Scientist: The target is a bacterial HicB-like antitoxin domain-containing protein: MKLYHLTAVIWKEGKHYVSKCPELGVASFGSTPEKARAALEEAVALYVANARKLGLLKEIEPALLSEARFTASLDVAVA

The starting binder is a nanobody: EVQLVESGGGLVQPGGSLRLSCAASGFNFISHMMSWVRQAPGKGLEWVATISQAGSNSDYVDSVKGRFTISRDNAKKSLYLQMNSLRAEDTAVYYCAKDFGFSLEEFLRYRGQGTLVTVSS

This is the structural model for those sequences.
Amino acid sequence: MKLYHLTAVIWKEGKHYVSKCPELGVASFGSTPEKARAALEEAVALYVANARKLGLLKEIEPALLSEARFTASLDVAVA
Amino acid sequence: EVQLVESGGGLVQPGGSLRLSCAASGFNFISHMMSWVRQAPGKGLEWVATISQAGSNSDYVDSVKGRFTISRDNAKKSLYLQMNSLRAEDTAVYYCAKDFGFSLEEFLRYRGQGTLVTVSS
Repeated sequence: MKLYHLTAVIWKEGKHYVSKCPELGVASFGSTPEKARAALEEAVALYVANARKLGLLKEIEPALLSEARFTASLDVAVA
Repeated sequence: EVQLVESGGGLVQPGGSLRLSCAASGFNFISHMMSWVRQAPGKGLEWVATISQAGSNSDYVDSVKGRFTISRDNAKKSLYLQMNSLRAEDTAVYYCAKDFGFSLEEFLRYRGQGTLVTVSS
């Protein structure tokens, strides 16, 4: 079993919490932030397992193994 | 090339049932949460139901809760909507869509051609 350190970004859309893993472009959802995070973990595990099965793991390995991750807030003025 | 092909629509009386199917190809189906959306005549696009990748979470617009069931078969790359106790207000074109976070704009971009459901006496 190999452990990957990835990012979850979670926000509310209407009555749902949406979760996204920006490294892999995978999204999921749940009725609470914790459920959304857990569903995303499951979805990412399926994504990586499927990539391995299809021989595509090397295509996503740079994203899986990168440690250079940054976040910032943006203030955007719109006319 | 991404393709979503809906089927199973038709004419049905109020109180009746239909099962919609969606065949997916050209993308990694298991990695996407999937949705059904609908458009009634002369109206905008309405979200109906969404199911997570493994099927662990699903949810519905309030007007169809208890009557509709979303499901998926990842081995067959297929999405389903079982519709029971149909009402006239369920009349619409139903679309299968990739869901990137409940965005109506992306439903329009990443949907199939639709299947018509008409509920009429």

Where do they meet?

Colleague: The site spans target strands carrying E13, H16, V18, K20 and G25 through G30, loop residues K15 and L24, and a helical stretch from A39 to N50. Numbering runs sequentially along each chain, not by an antibody scheme. All structures and outcomes here come from computation rather than measurement.

Scientist: With that nanobody as the template, what does S31G/M33R/D59A do to binding?

Colleague: It greatly weakens predicted binding. In the template, CDR1's S31 rests against target Y47, M33 covers target A27, S28 and F29, and CDR2's D59 forms a salt bridge with target K15 and a hydrogen bond with H16. The variant cannot be placed reliably, and no single edit can be blamed.

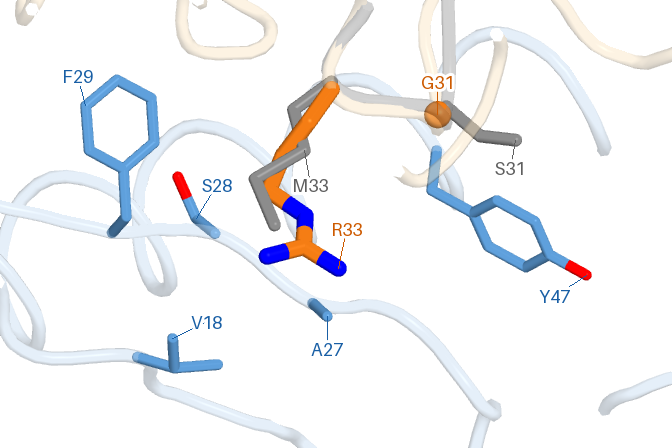
M33R and S31G near target V18, A27, S28, F29 and Y47, with old side chains gray, new ones orange and target residues blue. Only one of the repeated predictions is pictured each time, with dashes for its possible hydrogen bonds; the text goes by what most predictions agree on, which may be fewer bonds.

Scientist: How would I30V/I51L/D59P change the interaction?

Colleague: It would be expected to weaken it severely, and no dependable pose emerges. Binder I30 originally contacts target L46 and N50, while I51 only grazes F29. Proline removes D59's charge and restricts the backbone, a plausible cost that this step doesn't isolate.

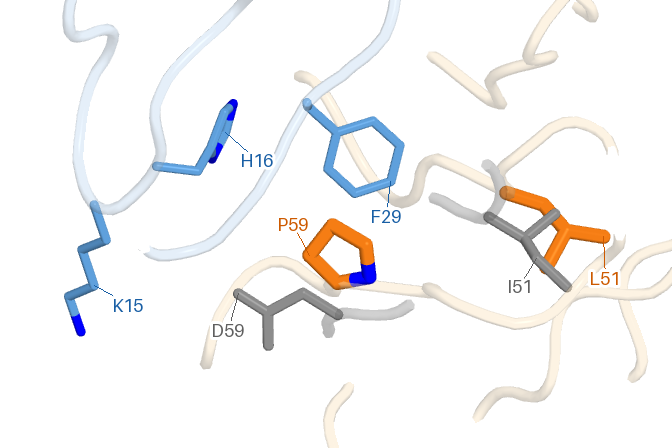
D59P and I51L near target K15, H16 and F29.

Scientist: Should I30V alone be considered a gain-of-binding variant?

Colleague: No, it is predicted to be neutral, so the template keeps I30. Valine, also branched and hydrophobic, still meets target L46 and N50. That points toward I51L or D59P for the previous loss.

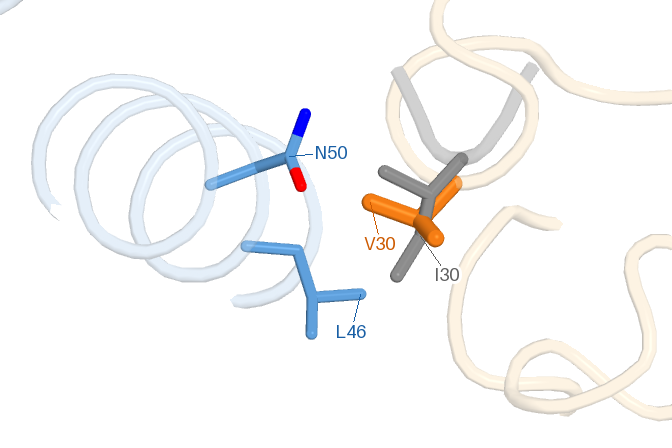
I30V beside target L46 and N50.

Scientist: Would S58I/F100E/L108E be a stronger or a weaker candidate?

Colleague: Stronger, by prediction, and it becomes the template. Binder position 58 still skims target F29, and 108 has no stable contact either way. In CDR3, F100's backbone hydrogen bond to target K20 disappears, leaving E100 brushing V18 and A27. Binder N57 gains a hydrogen bond to target K35's backbone, but these contacts don't clearly explain the improvement.

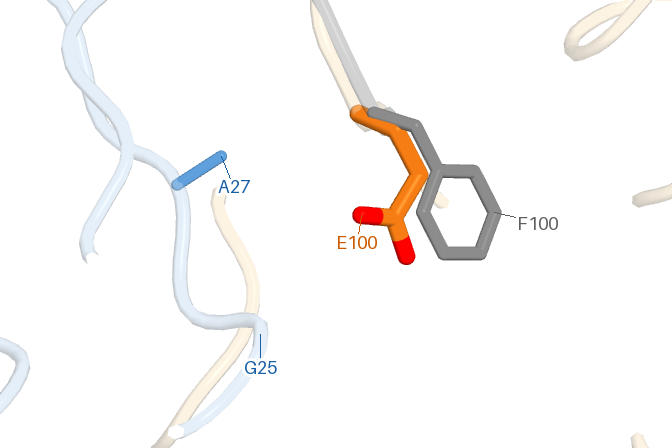
F100E near target G25 and A27.

Scientist: Should I30Q be avoided?

Colleague: Yes, predicted binding drops. Glutamine hardly engages target L46 and N50, where isoleucine sits snugly. This helical patch probably prefers a nonpolar partner.

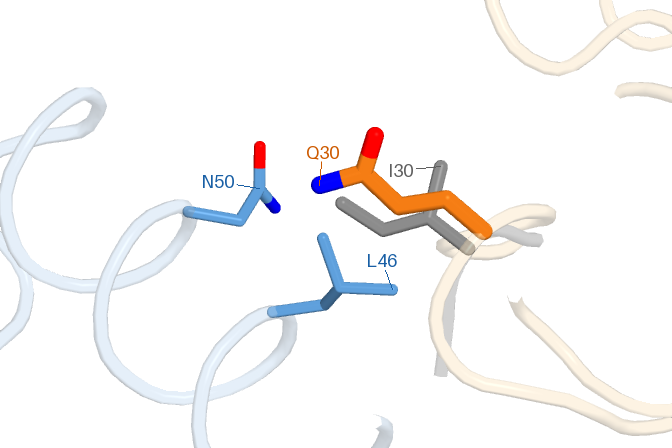
I30Q beside target L46 and N50.

Scientist: What does I51P/S52Y do to binding?

Colleague: It sharply weakens modelled binding. Both CDR2 positions lose touch with target F29, and binder S56 and N57 lose hydrogen bonds to target E42 and K35. Proline may distort the loop, or tyrosine may be too bulky for serine's place.

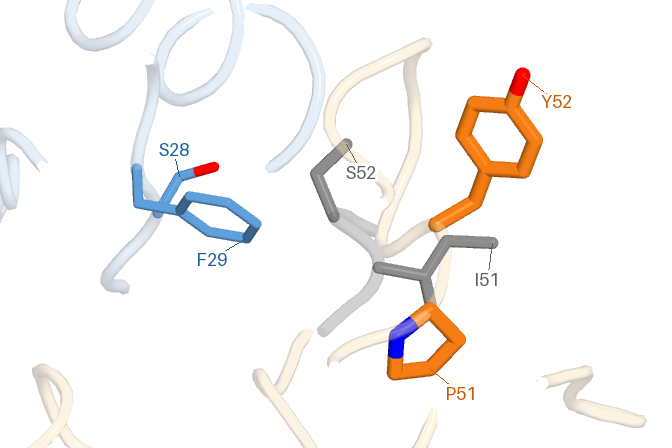
S52Y and I51P near target S28 and F29.

Scientist: How would N28Y/I58L/F102N change the interaction?

Colleague: It would weaken it greatly, the prediction says. Binder position 28 trades a hydrogen bond to target N50 for contact with L54, while 58 stays marginal. CDR3's F102 lies against target H16, V18 and F29, whereas asparagine merely grazes K20. Binder D59's salt bridge also goes.

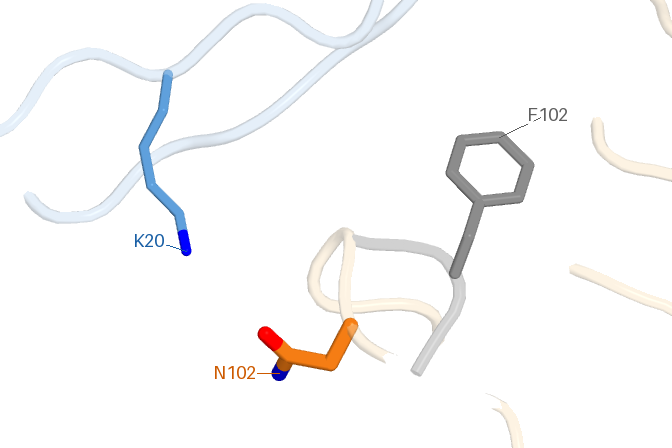
F102N near target K20, with the old binder laid onto the new pose.

Scientist: Should Q53M be considered a gain-of-binding variant?

Colleague: No, it loses much of its predicted binding. CDR2's Q53 hydrogen-bonds to target S28 and the backbone of A27. Methionine keeps the contact with target A43 and adds L46 and Y47, but has no amide to make those bonds. Extra hydrophobic contact apparently cannot replace them.

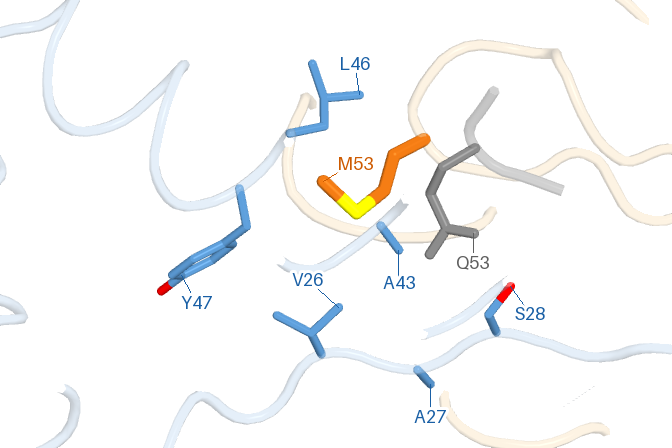
Q53M among target A27, S28, A43, L46 and Y47.

Scientist: Would F102N on its own be a stronger or a weaker candidate?

Colleague: Much weaker, it seems from the prediction. Asparagine hydrogen-bonds to target K20 but gives up the ring's contacts with H16, V18 and F29. In the binder's framework, W47 also leaves target K15 and H16, and Y60 loses its backbone hydrogen bond to K15. The phenylalanine probably anchors this side of the interface, and its removal could account for the loss with N28Y/I58L/F102N.

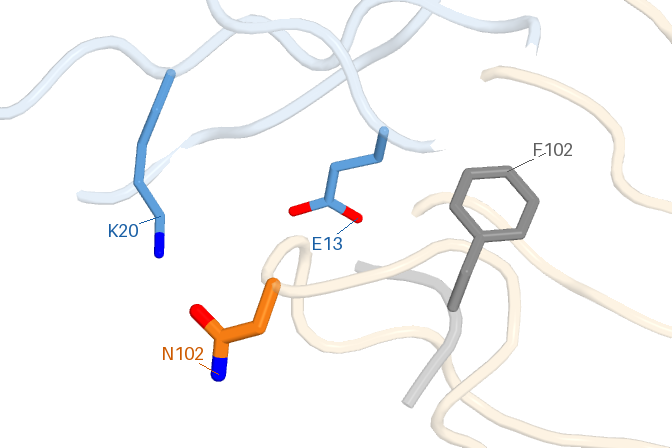
F102N near target E13 and K20, with the old binder laid onto the new pose.

Scientist: Should I30G be avoided?

Colleague: Yes, computed binding falls. Without a side chain, glycine leaves target N50 and scarcely reaches L46. Binder N28 settles against N50, apparently without making up the difference. Taken with valine and glutamine, this suggests that position 30 needs some hydrophobic bulk.

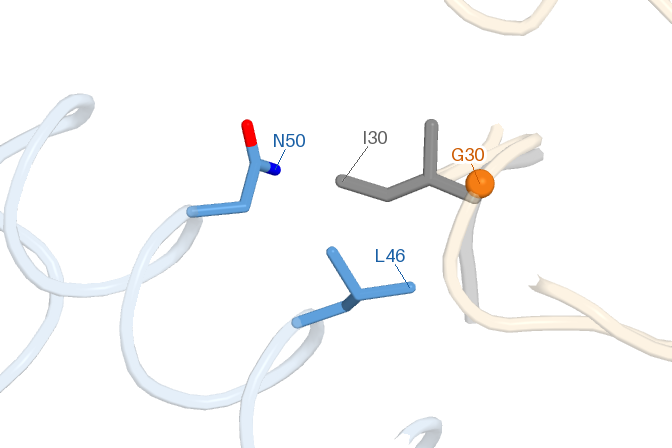
I30G beside target L46 and N50.

Scientist: What does N28D/S103D/L104P do to binding?

Colleague: Nothing notable; predicted binding holds steady, and the template stays. Aspartate at binder position 28 keeps asparagine's hydrogen bond to target N50. CDR3 positions 103 and 104 make no lasting target contact before or after, which may be why they tolerate such different side chains.

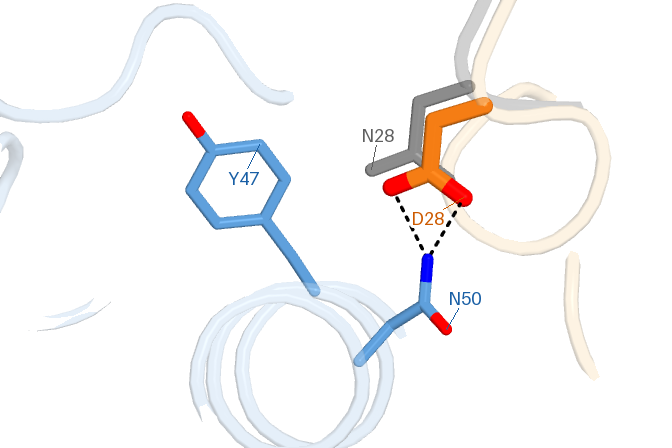
N28D near target Y47 and N50.

Scientist: How would S31R/N57V change the interaction?

Colleague: It is predicted to strengthen it, and both edits enter the template. Binder S31 only leans on target Y47. Arginine keeps that contact, reaches target G25, and hydrogen-bonds to the backbone of L24 and G25, as suits a long side chain tipped with donors. Binder V57 still rests on target F29 but lacks asparagine's hydrogen bonds to the F29 and K35 backbone. Arginine looks the likelier contributor, though this step doesn't separate the two.

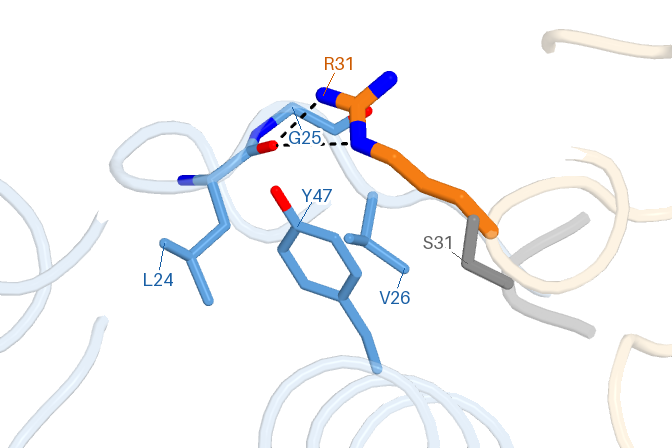
S31R near target L24, G25, V26 and Y47.

Scientist: Should D59H/E100V/F102S be considered a gain-of-binding variant?

Colleague: No, it suffers a large predicted loss, and its placement on the target is uncertain. Binder E100 has only slight contacts to give up, but histidine removes the negative charge facing target K15, and serine removes the ring covering target H16, V18 and F29. The result fits that of F102N, although the other edits may share the blame.

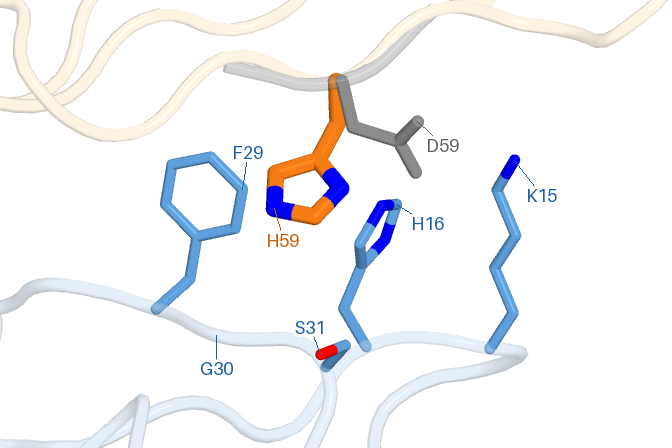
D59H near target K15, H16 and F29, with the variant laid onto the earlier design's pose.

Scientist: Would R31D be a stronger or a weaker candidate?

Colleague: Far weaker, as modelled. Aspartate still touches target Y47 but loses the hydrogen bonds to L24 and G25. It is short and cannot donate to backbone carbonyls, which supports the idea that arginine's reach and donors matter here.

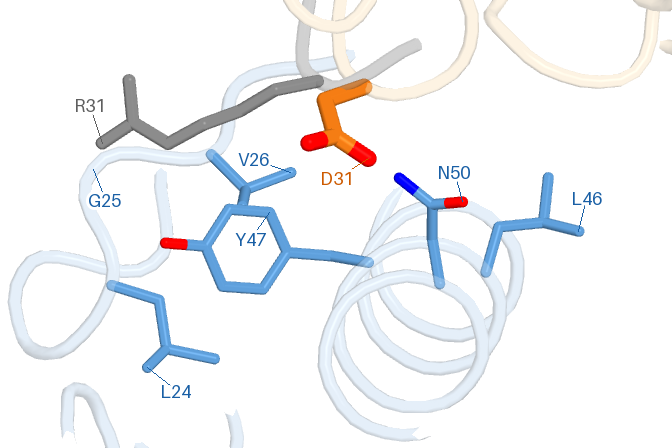
R31D near target L24, G25, V26 and Y47.

Scientist: Should I30E/R31F be avoided?

Colleague: Yes, expected binding drops steeply. Binder I30 sits against target N50, while glutamate only brushes it and L46. Phenylalanine at 31 meets target Y47 and N50 but makes neither of arginine's hydrogen bonds to the target backbone. Both edits resemble earlier losses, so either could be costly.

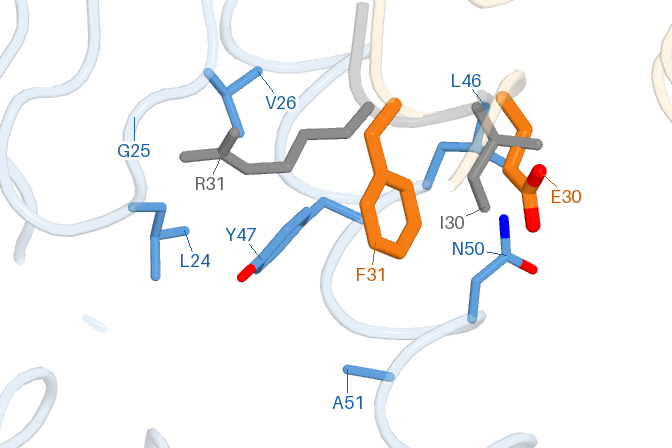
R31F and I30E near target L24, G25, L46, Y47 and N50.

Scientist: What does T50K do to binding?

Colleague: It weakens predicted binding a great deal. Both threonine and lysine at this CDR2 position lie against target F29, so the contacts don't explain the loss. A long, charged side chain may be hard to accommodate beside that ring.

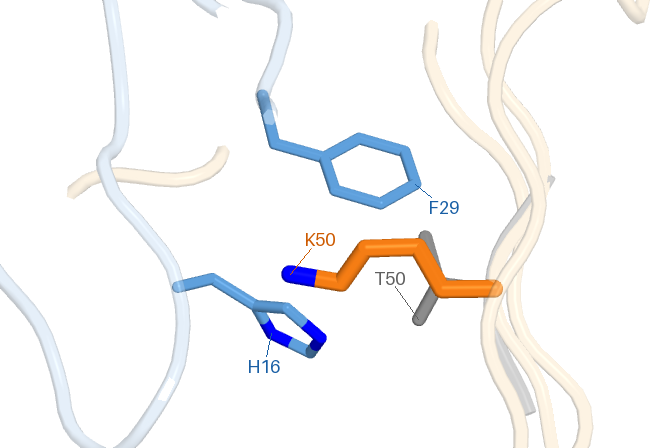
T50K near target H16 and F29.

Scientist: How would D99T change the interaction?

Colleague: It would strengthen it, by prediction, and the template takes the edit. Neither side chain at binder position 99 has a stable target contact, but nearby residues gain some. Binder E100 now forms a salt bridge with target K20 and presses against A27, and binder F102 adds a backbone hydrogen bond to target E13. The effect is probably indirect, through the way CDR3 sits.

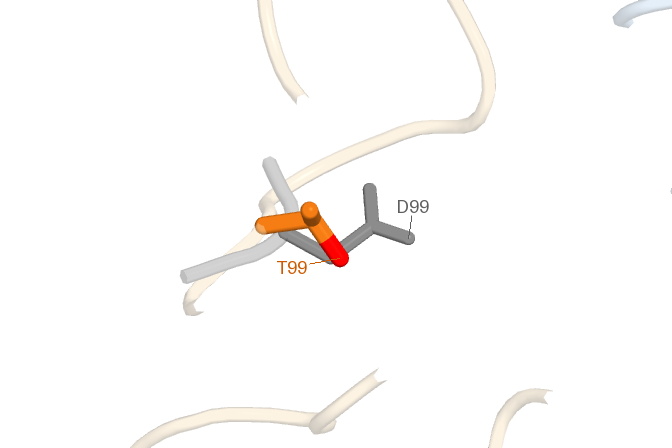
D99T, with no target residue close enough to be drawn.

Scientist: Should I51M/S56H be considered a gain-of-binding variant?

Colleague: No, computed binding is about the same, so neither edit is kept. Methionine skims target F29 just as isoleucine does. Histidine preserves serine's hydrogen bond to target E42 and also lies against that residue, with no evident net benefit.

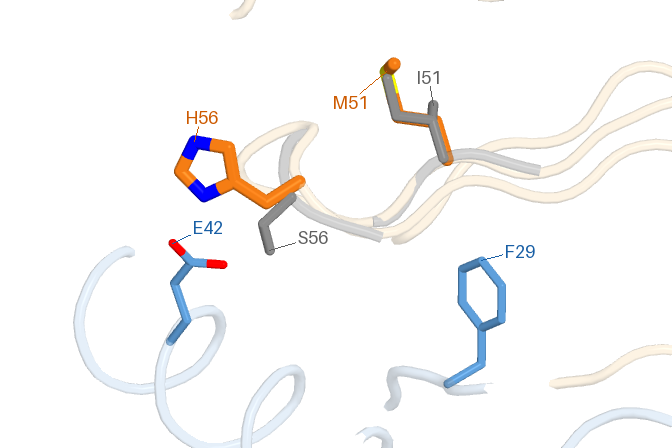
S56H and I51M near target F29 and E42.

Scientist: Would R31I/Q53W be a stronger or a weaker candidate?

Colleague: Much weaker, the prediction suggests. Isoleucine contacts target G25, V26 and Y47 and makes a backbone-to-backbone hydrogen bond with A27, but arginine's bonds to L24 and G25 vanish. Tryptophan covers target A43, L46 and Y47 and bonds to A43's backbone, while losing glutamine's bonds to A27 and S28. As with Q53M, added nonpolar contact seems a poor trade for the original hydrogen bonds, though the two edits aren't separated.

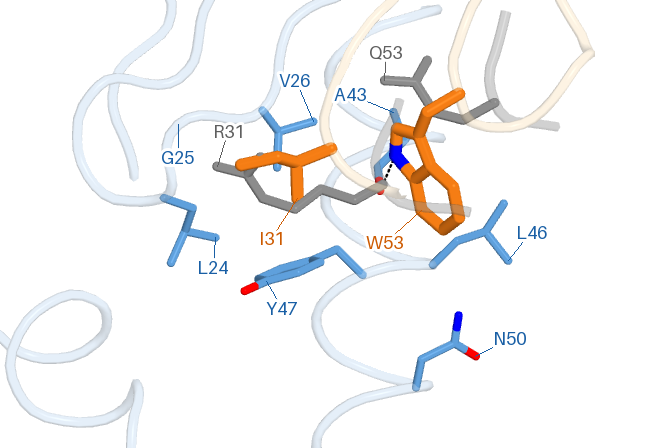
Q53W and R31I among target L24, G25, V26, A43, L46 and Y47.

Scientist: Which design comes out best overall?

Colleague: The one carrying S31R/N57V/S58I/D99T/F100E/L108E, which is predicted to bind far better than the start: EVQLVESGGGLVQPGGSLRLSCAASGFNFIRHMMSWVRQAPGKGLEWVATISQAGSVIDYVDSVKGRFTISRDNAKKSLYLQMNSLRAEDTAVYYCAKTEGFSLEEFERYRGQGTLVTVSS

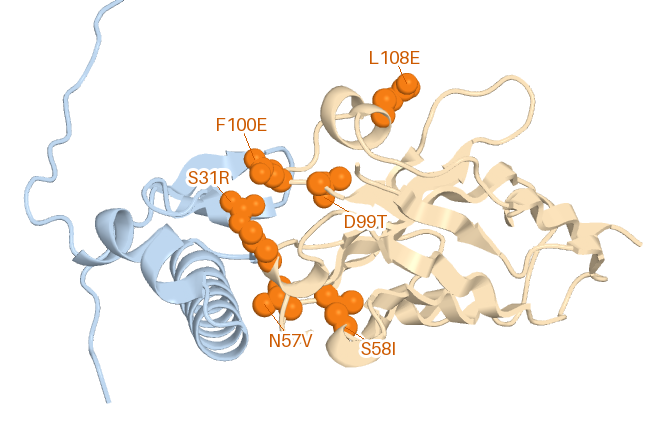
The whole final complex, with the target pale blue, the binder pale orange and side chains that differ from the start as orange spheres.

Scientist: So what does this target want from a binder?

Colleague: The predictions favor nonpolar cover on the target's strands together with well-placed hydrogen bonds. Single edits make the clearest case for binder F102 on target H16, V18 and F29, binder Q53 bonding to target A27 and S28, and binder R31 reaching the backbone of target L24 and G25. Binder position 30 does best with isoleucine or valine against the helix, and threonine at 99 appears to help E100 pair with target K20. Binder D59, facing target K15 and H16, also looks worth keeping, though it only changes alongside other edits.

They disfavor glycine or a polar side chain at binder position 30, aspartate at 31, lysine at 50, a small polar residue at 102, and the I51P/S52Y pair. They also argue against swapping the hydrogen-bonding side chains at 31 and 53 for hydrophobic ones, even when the replacements touch more of the target.